Client: The target is the bacterial molybdopterin synthase sulfur carrier subunit: MDVLYFAWVRERIGLPKERIETTAATVAELVEELKAREERYEAAFADLSALRVAVDQELTDFDAPLAGVREVAFFPPMTGG

The starting antibody Fv, with each chain numbered sequentially, is: VH: QVQLQESGPGLVKPSETLSLTCTVSGFTGSAHWDHWVRQAPGKGLEWLGVIYYDGTAVYNTPFTSRLTISVDTSKNQFSLKLSSVTAADTAVYYCARGFYTDILHWGQGTLVTVSS VL: EIVLTQSPDFQSVTPKEKVTITCRASQSISGDLHWYQQKPDQSPKLLIKHADDLESGIPSRFSGSGSGTDFTLTINSLEAEDAATYYCQQGDEWPLTFGQGTKLEIK

The predicted pose of the binder on its target:
């Protein structure tokens, strides 16, 4: 599946997108898998309340299932302009 | 097959308010960012602003005092109002939908002329 | 705000040639740069997102590269239908900004 990172999430990870093969059943399991990679992933996902997630462009939460999913996107909530 | 269509008057008098509506069809996702972009005749693209799926808007700096973008999610519509227009606001206006900042789906564009 | 400067402003090109268009950002935007094609009297069309990710349905002769401040759009073996104006756009921060455009014409 494709994992997309936006805004400060992208800056902390250093990549806008990754193709990932995973056996994670939920978004939360995928996040733990990513956090185990390197400190920059741990830093990006340290506080999930600062993040939003969409699965195949549908807003959801971190317990969402990943079966059949093509993409997962992580982004911050809107900050006022 | 996501489709966007701009609607509104093609002629607006100076000092009045330019008002456009964009109708979106074929998209069912809940995560979307709706943009307005304009292009003066013979010129480049100018980003005007965005509205988030939650109704929060961000405007380009020159337009913060004159521009309002709003959304009606129940109708799959979003709108632009630009007040106090001058001839410099003559342009083709595009509505567009993207995911965050990549703008994939564009309307056909509608020319708005500001003239007496 | 982030200024994007494209080069060249205009290029007259021969079919089947390799074409390179550059986009330079006034500050680092990591890889958050998108490329659009616009033909006369048409809407912009997304070609490449996030510097190097080719959008679905776009011919493989188009490719993108770069990160930080320097980005490149490449057309390998130009087709006549590629005559258009090309824009880069940064997605790193609000407000979004576009480059000034690069017009390609066929000789």
């Amino acid at each position: 599946m494709d994992v997309l990172y936006f805004a400060w999430v992208r800056e902390r990870i250093g990549l806008p997108k990754e193709r990932i093969e995973t056996t994670a059943a939920t978004v939360a399991e995928l996040v733990e898998e990513l956090k185990a990679r390197e400190e920059r992933y741990e830093a990006a996902f340290a506080d999930l309340s600062a993040l939003r997630v969409a699965v195949d462009q549908e807003l959801t939460d971190f317990d969402a299932p990943l079966a059949g999913v093509r993409e997962v996107a992580f982004f911050p909530p809107m900050t006022g302009g | 097959q996501v489709q966007l269509q701009e609607s509104g008057p093609g002629l607006v008098k100076p000092s009045e308010t330019l008002s456009l509506t964009c109708t979106v069809s074929g998209f069912t996702g809940s995560a979307h960012w709706d943009h307005w972009v304009r292009q003066a005749p013979g010129k480049g693209l100018e980003w005007l602003g965005v509205i988030y799926y939650d109704g929060t808007a961000v405007y380009n700096t020159p337009f913060t005092s004159r521009l309002t973008i709003s959304v009606d999610t129940s109708k799959n519509q979003f709108s632009l109002k630009l007040s106090s227009v001058t001839a410099a606001d003559t342009a083709v206006y595009y509505c567009a939908r993207g995911f965050y900042t990549d703008i994939l789906h564009w309307g056909q564009g509608t020319l708005v002329t500001v003239s007496s | 705000e982030i200024v994007l400067t494209q080069s060249p402003d205009f290029q007259s090109v021969t079919p089947k040639e390799k074409v390179t268009i550059t986009c330079r950002a006034s500050q680092s935007i990591s890889g958050d740069l998108h490329w659009y094609q616009q033909k006369p009297d048409q809407s912009p069309k997304l070609l490449i997102k996030h510097a190097d990710d080719l959008e679905s349905g776009i011919p493989s002769r188009f490719s993108g590269s770069g990160s930080g401040t320097d980005f490149t759009l490449t057309i390998n073996s130009l087709e006549a239908e590629d005559a258009a104006t090309y824009y880069c756009q940064q997605g790193d921060e609000w407000p979004l900004t576009f480059g000034q455009g690069t017009k390609l014409e066929i000789k």

Consultant: All structures and binding outcomes here are computed predictions, not assay results.

Client: In the first round, does the variant with heavy T28→K and light G91→W bind less well than the start?

Consultant: No, it is predicted to bind about as well. Light W91 reaches target F6, but heavy K28 finds no steady partner, and heavy V58 loses target M78. Neither mutation is kept.

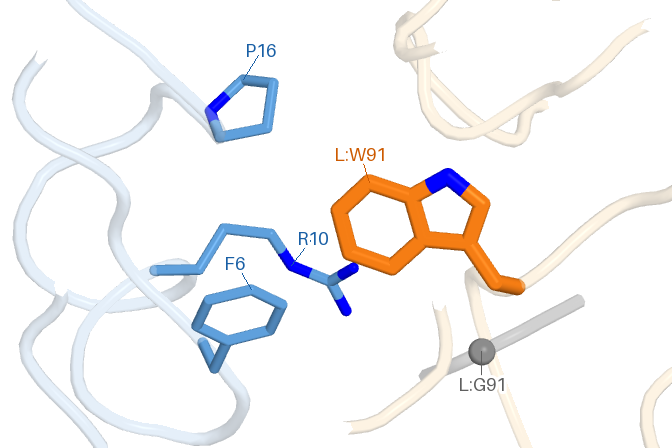
Light G91→W near target F6, R10 and P16, with the old side chain gray, the new one orange and target residues blue. These views use one predicted model apiece and draw its polar contacts as dashes; a bond that most other predictions lack is treated as absent in the text.

Client: How's binding affected by light S30→I?

Consultant: Positively, by prediction. In CDR-L1, serine only grazes target E11, whereas isoleucine rests against both E11 and G14. The larger nonpolar side chain probably covers more of this helix and the adjoining loop. This becomes the best design so far.

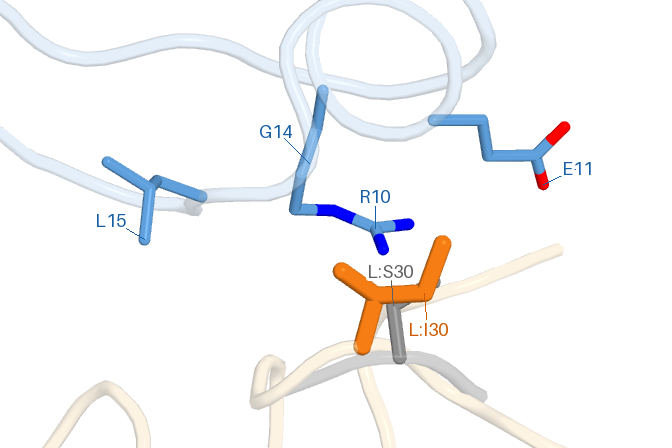
Light S30→I near target R10, E11, G14 and L15.

Client: Do heavy T56→Y and light D92→Y weaken the interaction?

Consultant: No, the modelled interaction is essentially unaffected. Heavy position 56 touches target M78 either way. Light Y92 gives up a salt bridge to target R10, but replaces a like-charge encounter with target E11 by a hydrogen bond. Light I30 also loses target G14. Gains and losses may cancel, and neither mutation stays.

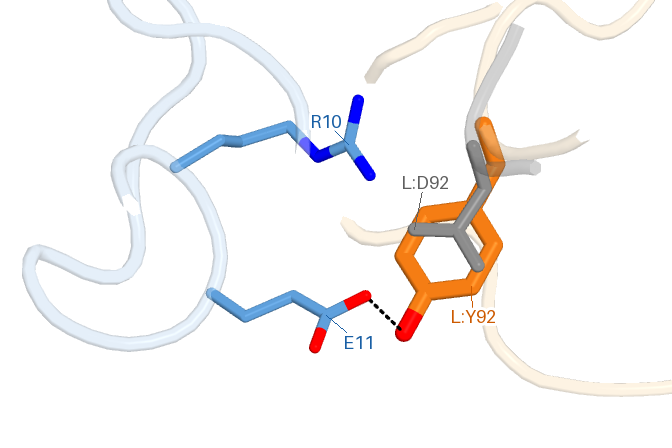
Light D92→Y near target R10 and E11.

Client: Could light I30→Y with light D92→L boost affinity?

Consultant: No, the pair is predicted to reduce binding. Light Y30 hydrogen-bonds to target E11 but leaves G14. Light L92 loses the aspartate's salt bridge, packing and backbone hydrogen bond with target R10. That loss is a plausible cause, though the two effects can't be separated. Both are dropped.

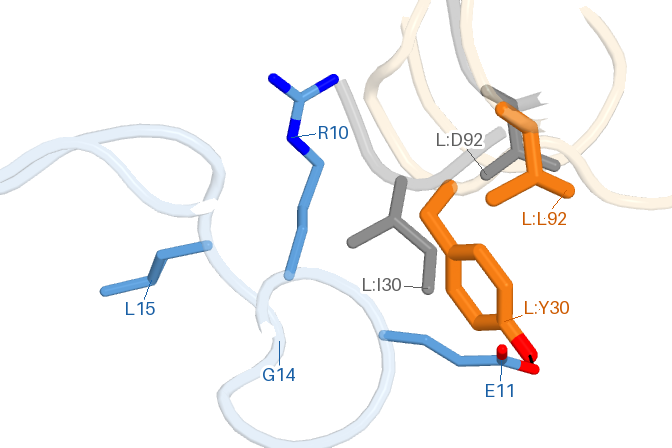
Light I30→Y and D92→L near target R10, E11, G14 and L15.

Client: Does the variant with heavy G29→D and light D53→G bind less well than the best design so far?

Consultant: Yes, less well in the prediction. Glycine removes the salt bridge to target K17. Heavy D29 brings a negative charge near target E58, and neighboring heavy S30 loses hydrogen bonds to target Q57, E58 and L59. Either mutation could be responsible, and neither is kept.

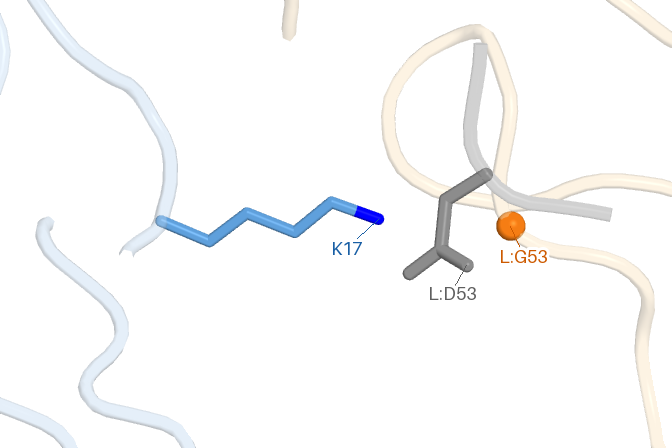
Light D53→G near target K17.

Client: How's binding affected by light I29→T?

Consultant: Negatively, as computed. This position's backbone hydrogen bond to target R10 disappears, as does light D92's salt bridge, although light I30 and G91 pick up R10 contacts. The isoleucine may hold CDR-L1 in shape better than a smaller, polar threonine, and it stays.

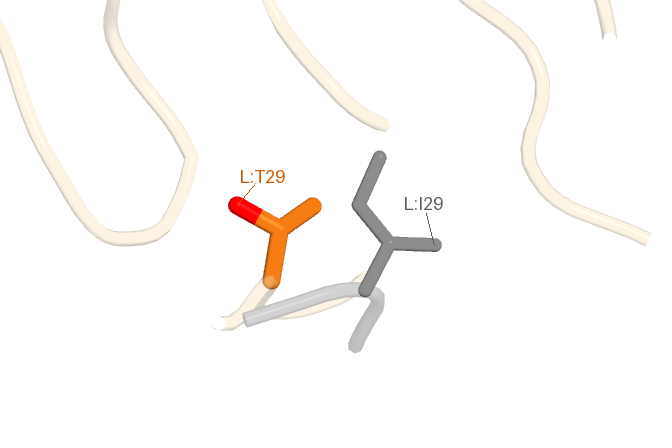
Light I29→T, with no target residue close enough to draw.

Client: Does heavy Y100→S weaken the interaction?

Consultant: Yes, it greatly weakens the predicted interaction. This CDR-H3 tyrosine lies against target F6 and A7, a nonpolar patch that serine is probably too small and polar to cover. The variant can't be placed reliably on the target, so its contacts are unknown. Tyrosine stays.

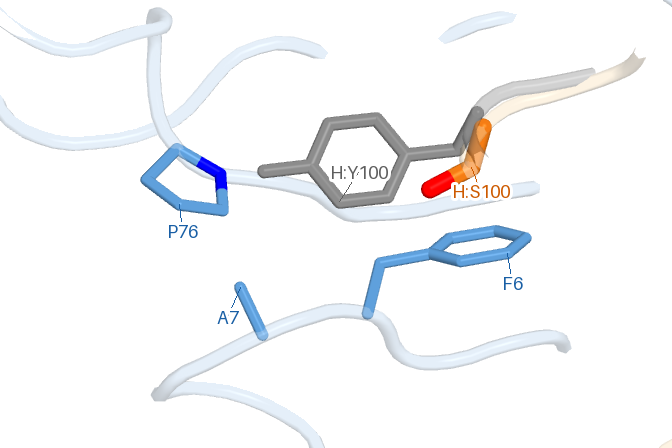
Heavy Y100→S near target F6, A7 and P76.

Client: Could light D53→R boost affinity?

Consultant: No, binding is expected to stay level. Aspartate pairs with target K17; arginine lies alongside K17 and pairs with target D2 and E71 instead. With both charges nearby, this patch seems to offer a partner to either. The mutation isn't kept.

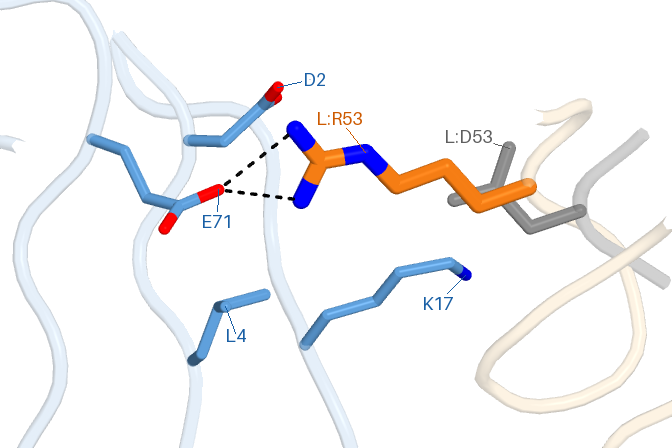
Light D53→R near target D2, L4, K17 and E71.

Client: Does the heavy Y52→D variant bind less well than the best design so far?

Consultant: No, it is predicted to bind far better. Both residues touch target M78 from CDR-H2, but with aspartate, heavy W33 and V50 reach that methionine too, and heavy Y100 hydrogen-bonds to the backbone of target P76. Removing the bulky ring may let this target loop settle closer. This is now the best design so far.

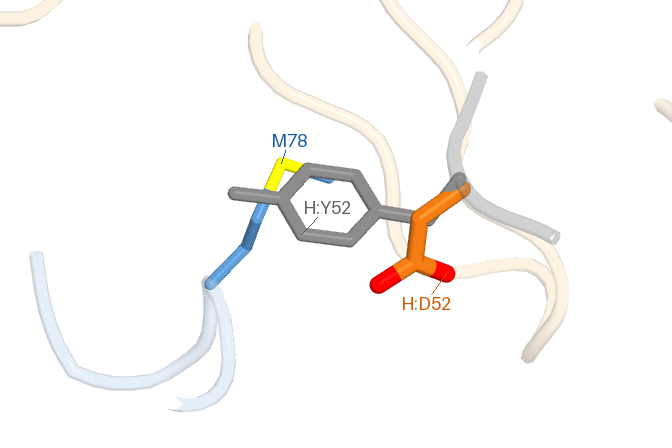
Heavy Y52→D near target M78.

Client: How's binding affected by heavy D52→I with heavy D102→R?

Consultant: Negatively, in the model. Heavy I52 still touches target M78, but heavy V50 loses it, and heavy Y100 loses its bond to target P76. Heavy R102 trades contact with target F6 for a salt bridge to E71. This round can't assign the decline to one mutation, and both are dropped.

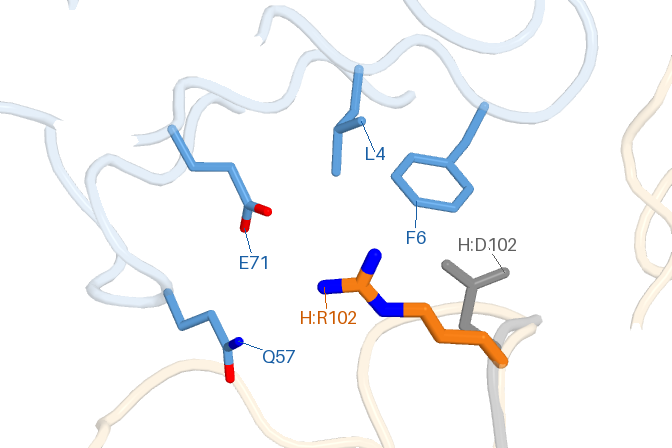
Heavy D102→R near target L4, F6, Q57 and E71.

Client: Does heavy D102→Q weaken the interaction?

Consultant: No, predicted binding is essentially unchanged. Glutamine leans on target F6 as aspartate does, suggesting that the negative charge is dispensable here. Light H50 adds a contact with target K17 without evident benefit. The design stays as it is.

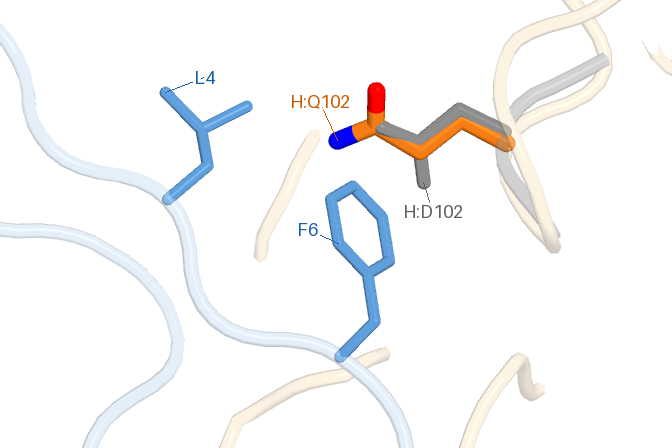
Heavy D102→Q near target L4 and F6.

Client: Could light G31→Y boost affinity?

Consultant: No, computed binding stays level. The ring covers target P16, which glycine hardly reaches. However, light I29 loses its hydrogen bond to target R10, light D92 its packing there, and light I30 its contact with target G14. These losses may offset the gain, and glycine stays.

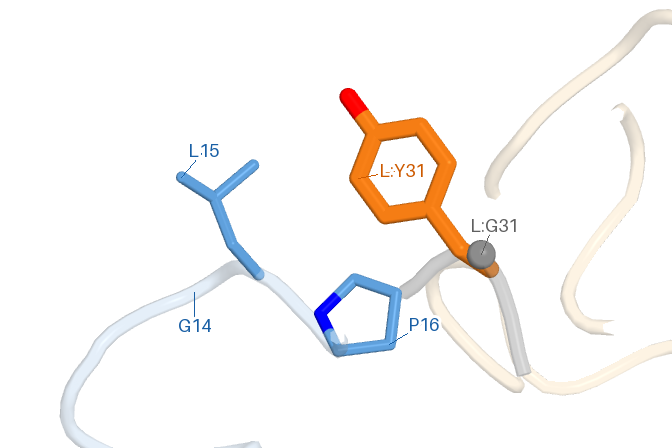
Light G31→Y near target G14, L15 and P16.

Client: Does the heavy Y100→L variant bind less well than the best design so far?

Consultant: No, about as well by prediction. Leucine keeps target F6 and F75 while giving up A7, M78 and P76, hydrogen bond included. Given the serine result, nonpolar bulk seems to matter more here than that bond. Tyrosine is retained.

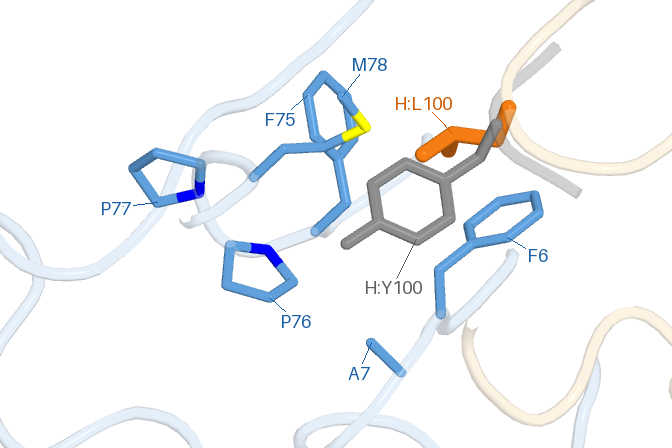
Heavy Y100→L near target F6, A7, F75, P76, P77 and M78.

Client: How's binding affected by heavy G29→K with heavy D102→I?

Consultant: Positively, as modelled. Where glycine only brushes target Q57 and E58, the CDR-H1 lysine lies along both and hydrogen-bonds to the backbone of target D56. A positive side chain plausibly suits this acidic loop. Heavy I102 keeps the contact with target F6, now through a nonpolar side chain. Either mutation could supply the gain, and both are carried forward.

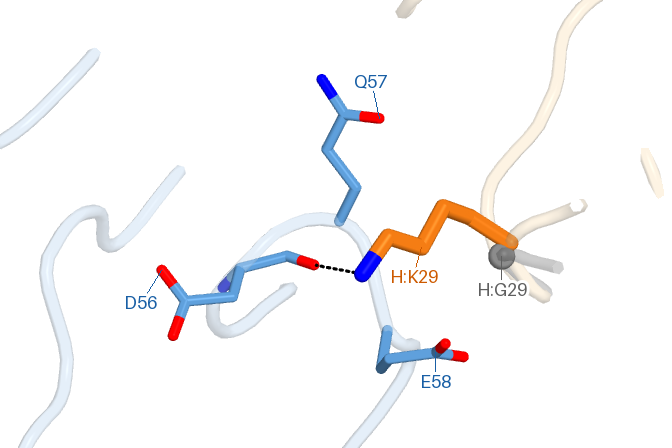
Heavy G29→K near target D56, Q57 and E58.

Client: Do heavy K29→H and light W94→N weaken the interaction?

Consultant: No, the predicted interaction is essentially unaffected. Histidine keeps target Q57 and hydrogen-bonds to E58 instead of D56. Target M78 loses the light W94 ring and heavy D52 and T56, but gains heavy Y100, while heavy V58 reaches target T79. That rearrangement may compensate. Neither mutation is kept.

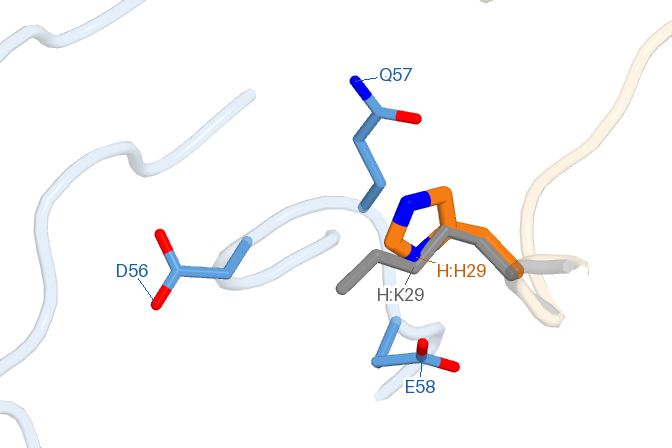
Heavy K29→H near target D56, Q57 and E58.

Client: Which design ranks highest overall?

Consultant: The one carrying light S30→I and heavy G29→K, Y52→D and D102→I, which is predicted to bind far better than the start: VH: QVQLQESGPGLVKPSETLSLTCTVSGFTKSAHWDHWVRQAPGKGLEWLGVIDYDGTAVYNTPFTSRLTISVDTSKNQFSLKLSSVTAADTAVYYCARGFYTIILHWGQGTLVTVSS VL: EIVLTQSPDFQSVTPKEKVTITCRASQSIIGDLHWYQQKPDQSPKLLIKHADDLESGIPSRFSGSGSGTDFTLTINSLEAEDAATYYCQQGDEWPLTFGQGTKLEIK

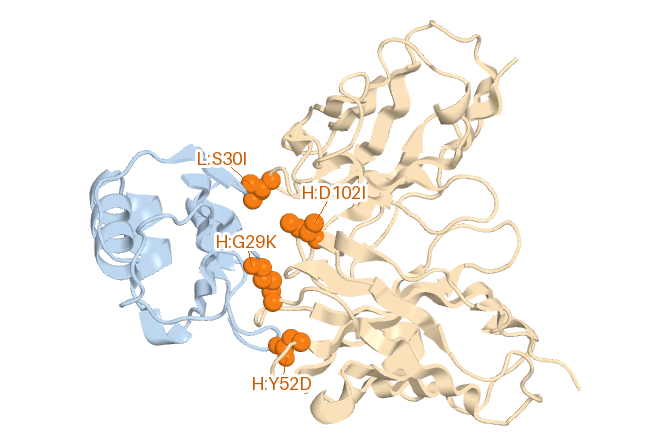
The final complex, with the target pale blue, the binder pale orange and side chains that differ from the start as orange spheres.

Client: What does this target want from a binder?

Consultant: The predictions favor nonpolar cover over target F6 and F75, centered on heavy F99 and Y100. Heavy position 100 appears to need hydrophobic bulk, aromatic or aliphatic, while heavy 102 is more permissive. At target M78, they favor a small aspartate at heavy 52, with heavy W33 and V50 closing around the methionine.

At the edges, they favor isoleucine at light 29 and 30, and a design that holds target R10 with the acidic light D32 and D92. Light 53 accepts either charge. Lysine or histidine at heavy 29 suits the target's D56–L59 loop, beside the hydrogen bonds from heavy S30.

They argue against a small polar residue at heavy 100, tyrosine at heavy 52 and threonine at light 29. Less certainly, because those mutations come in pairs, they disfavor an acid at heavy 29 and leaving light 53 or 92 without a polar partner.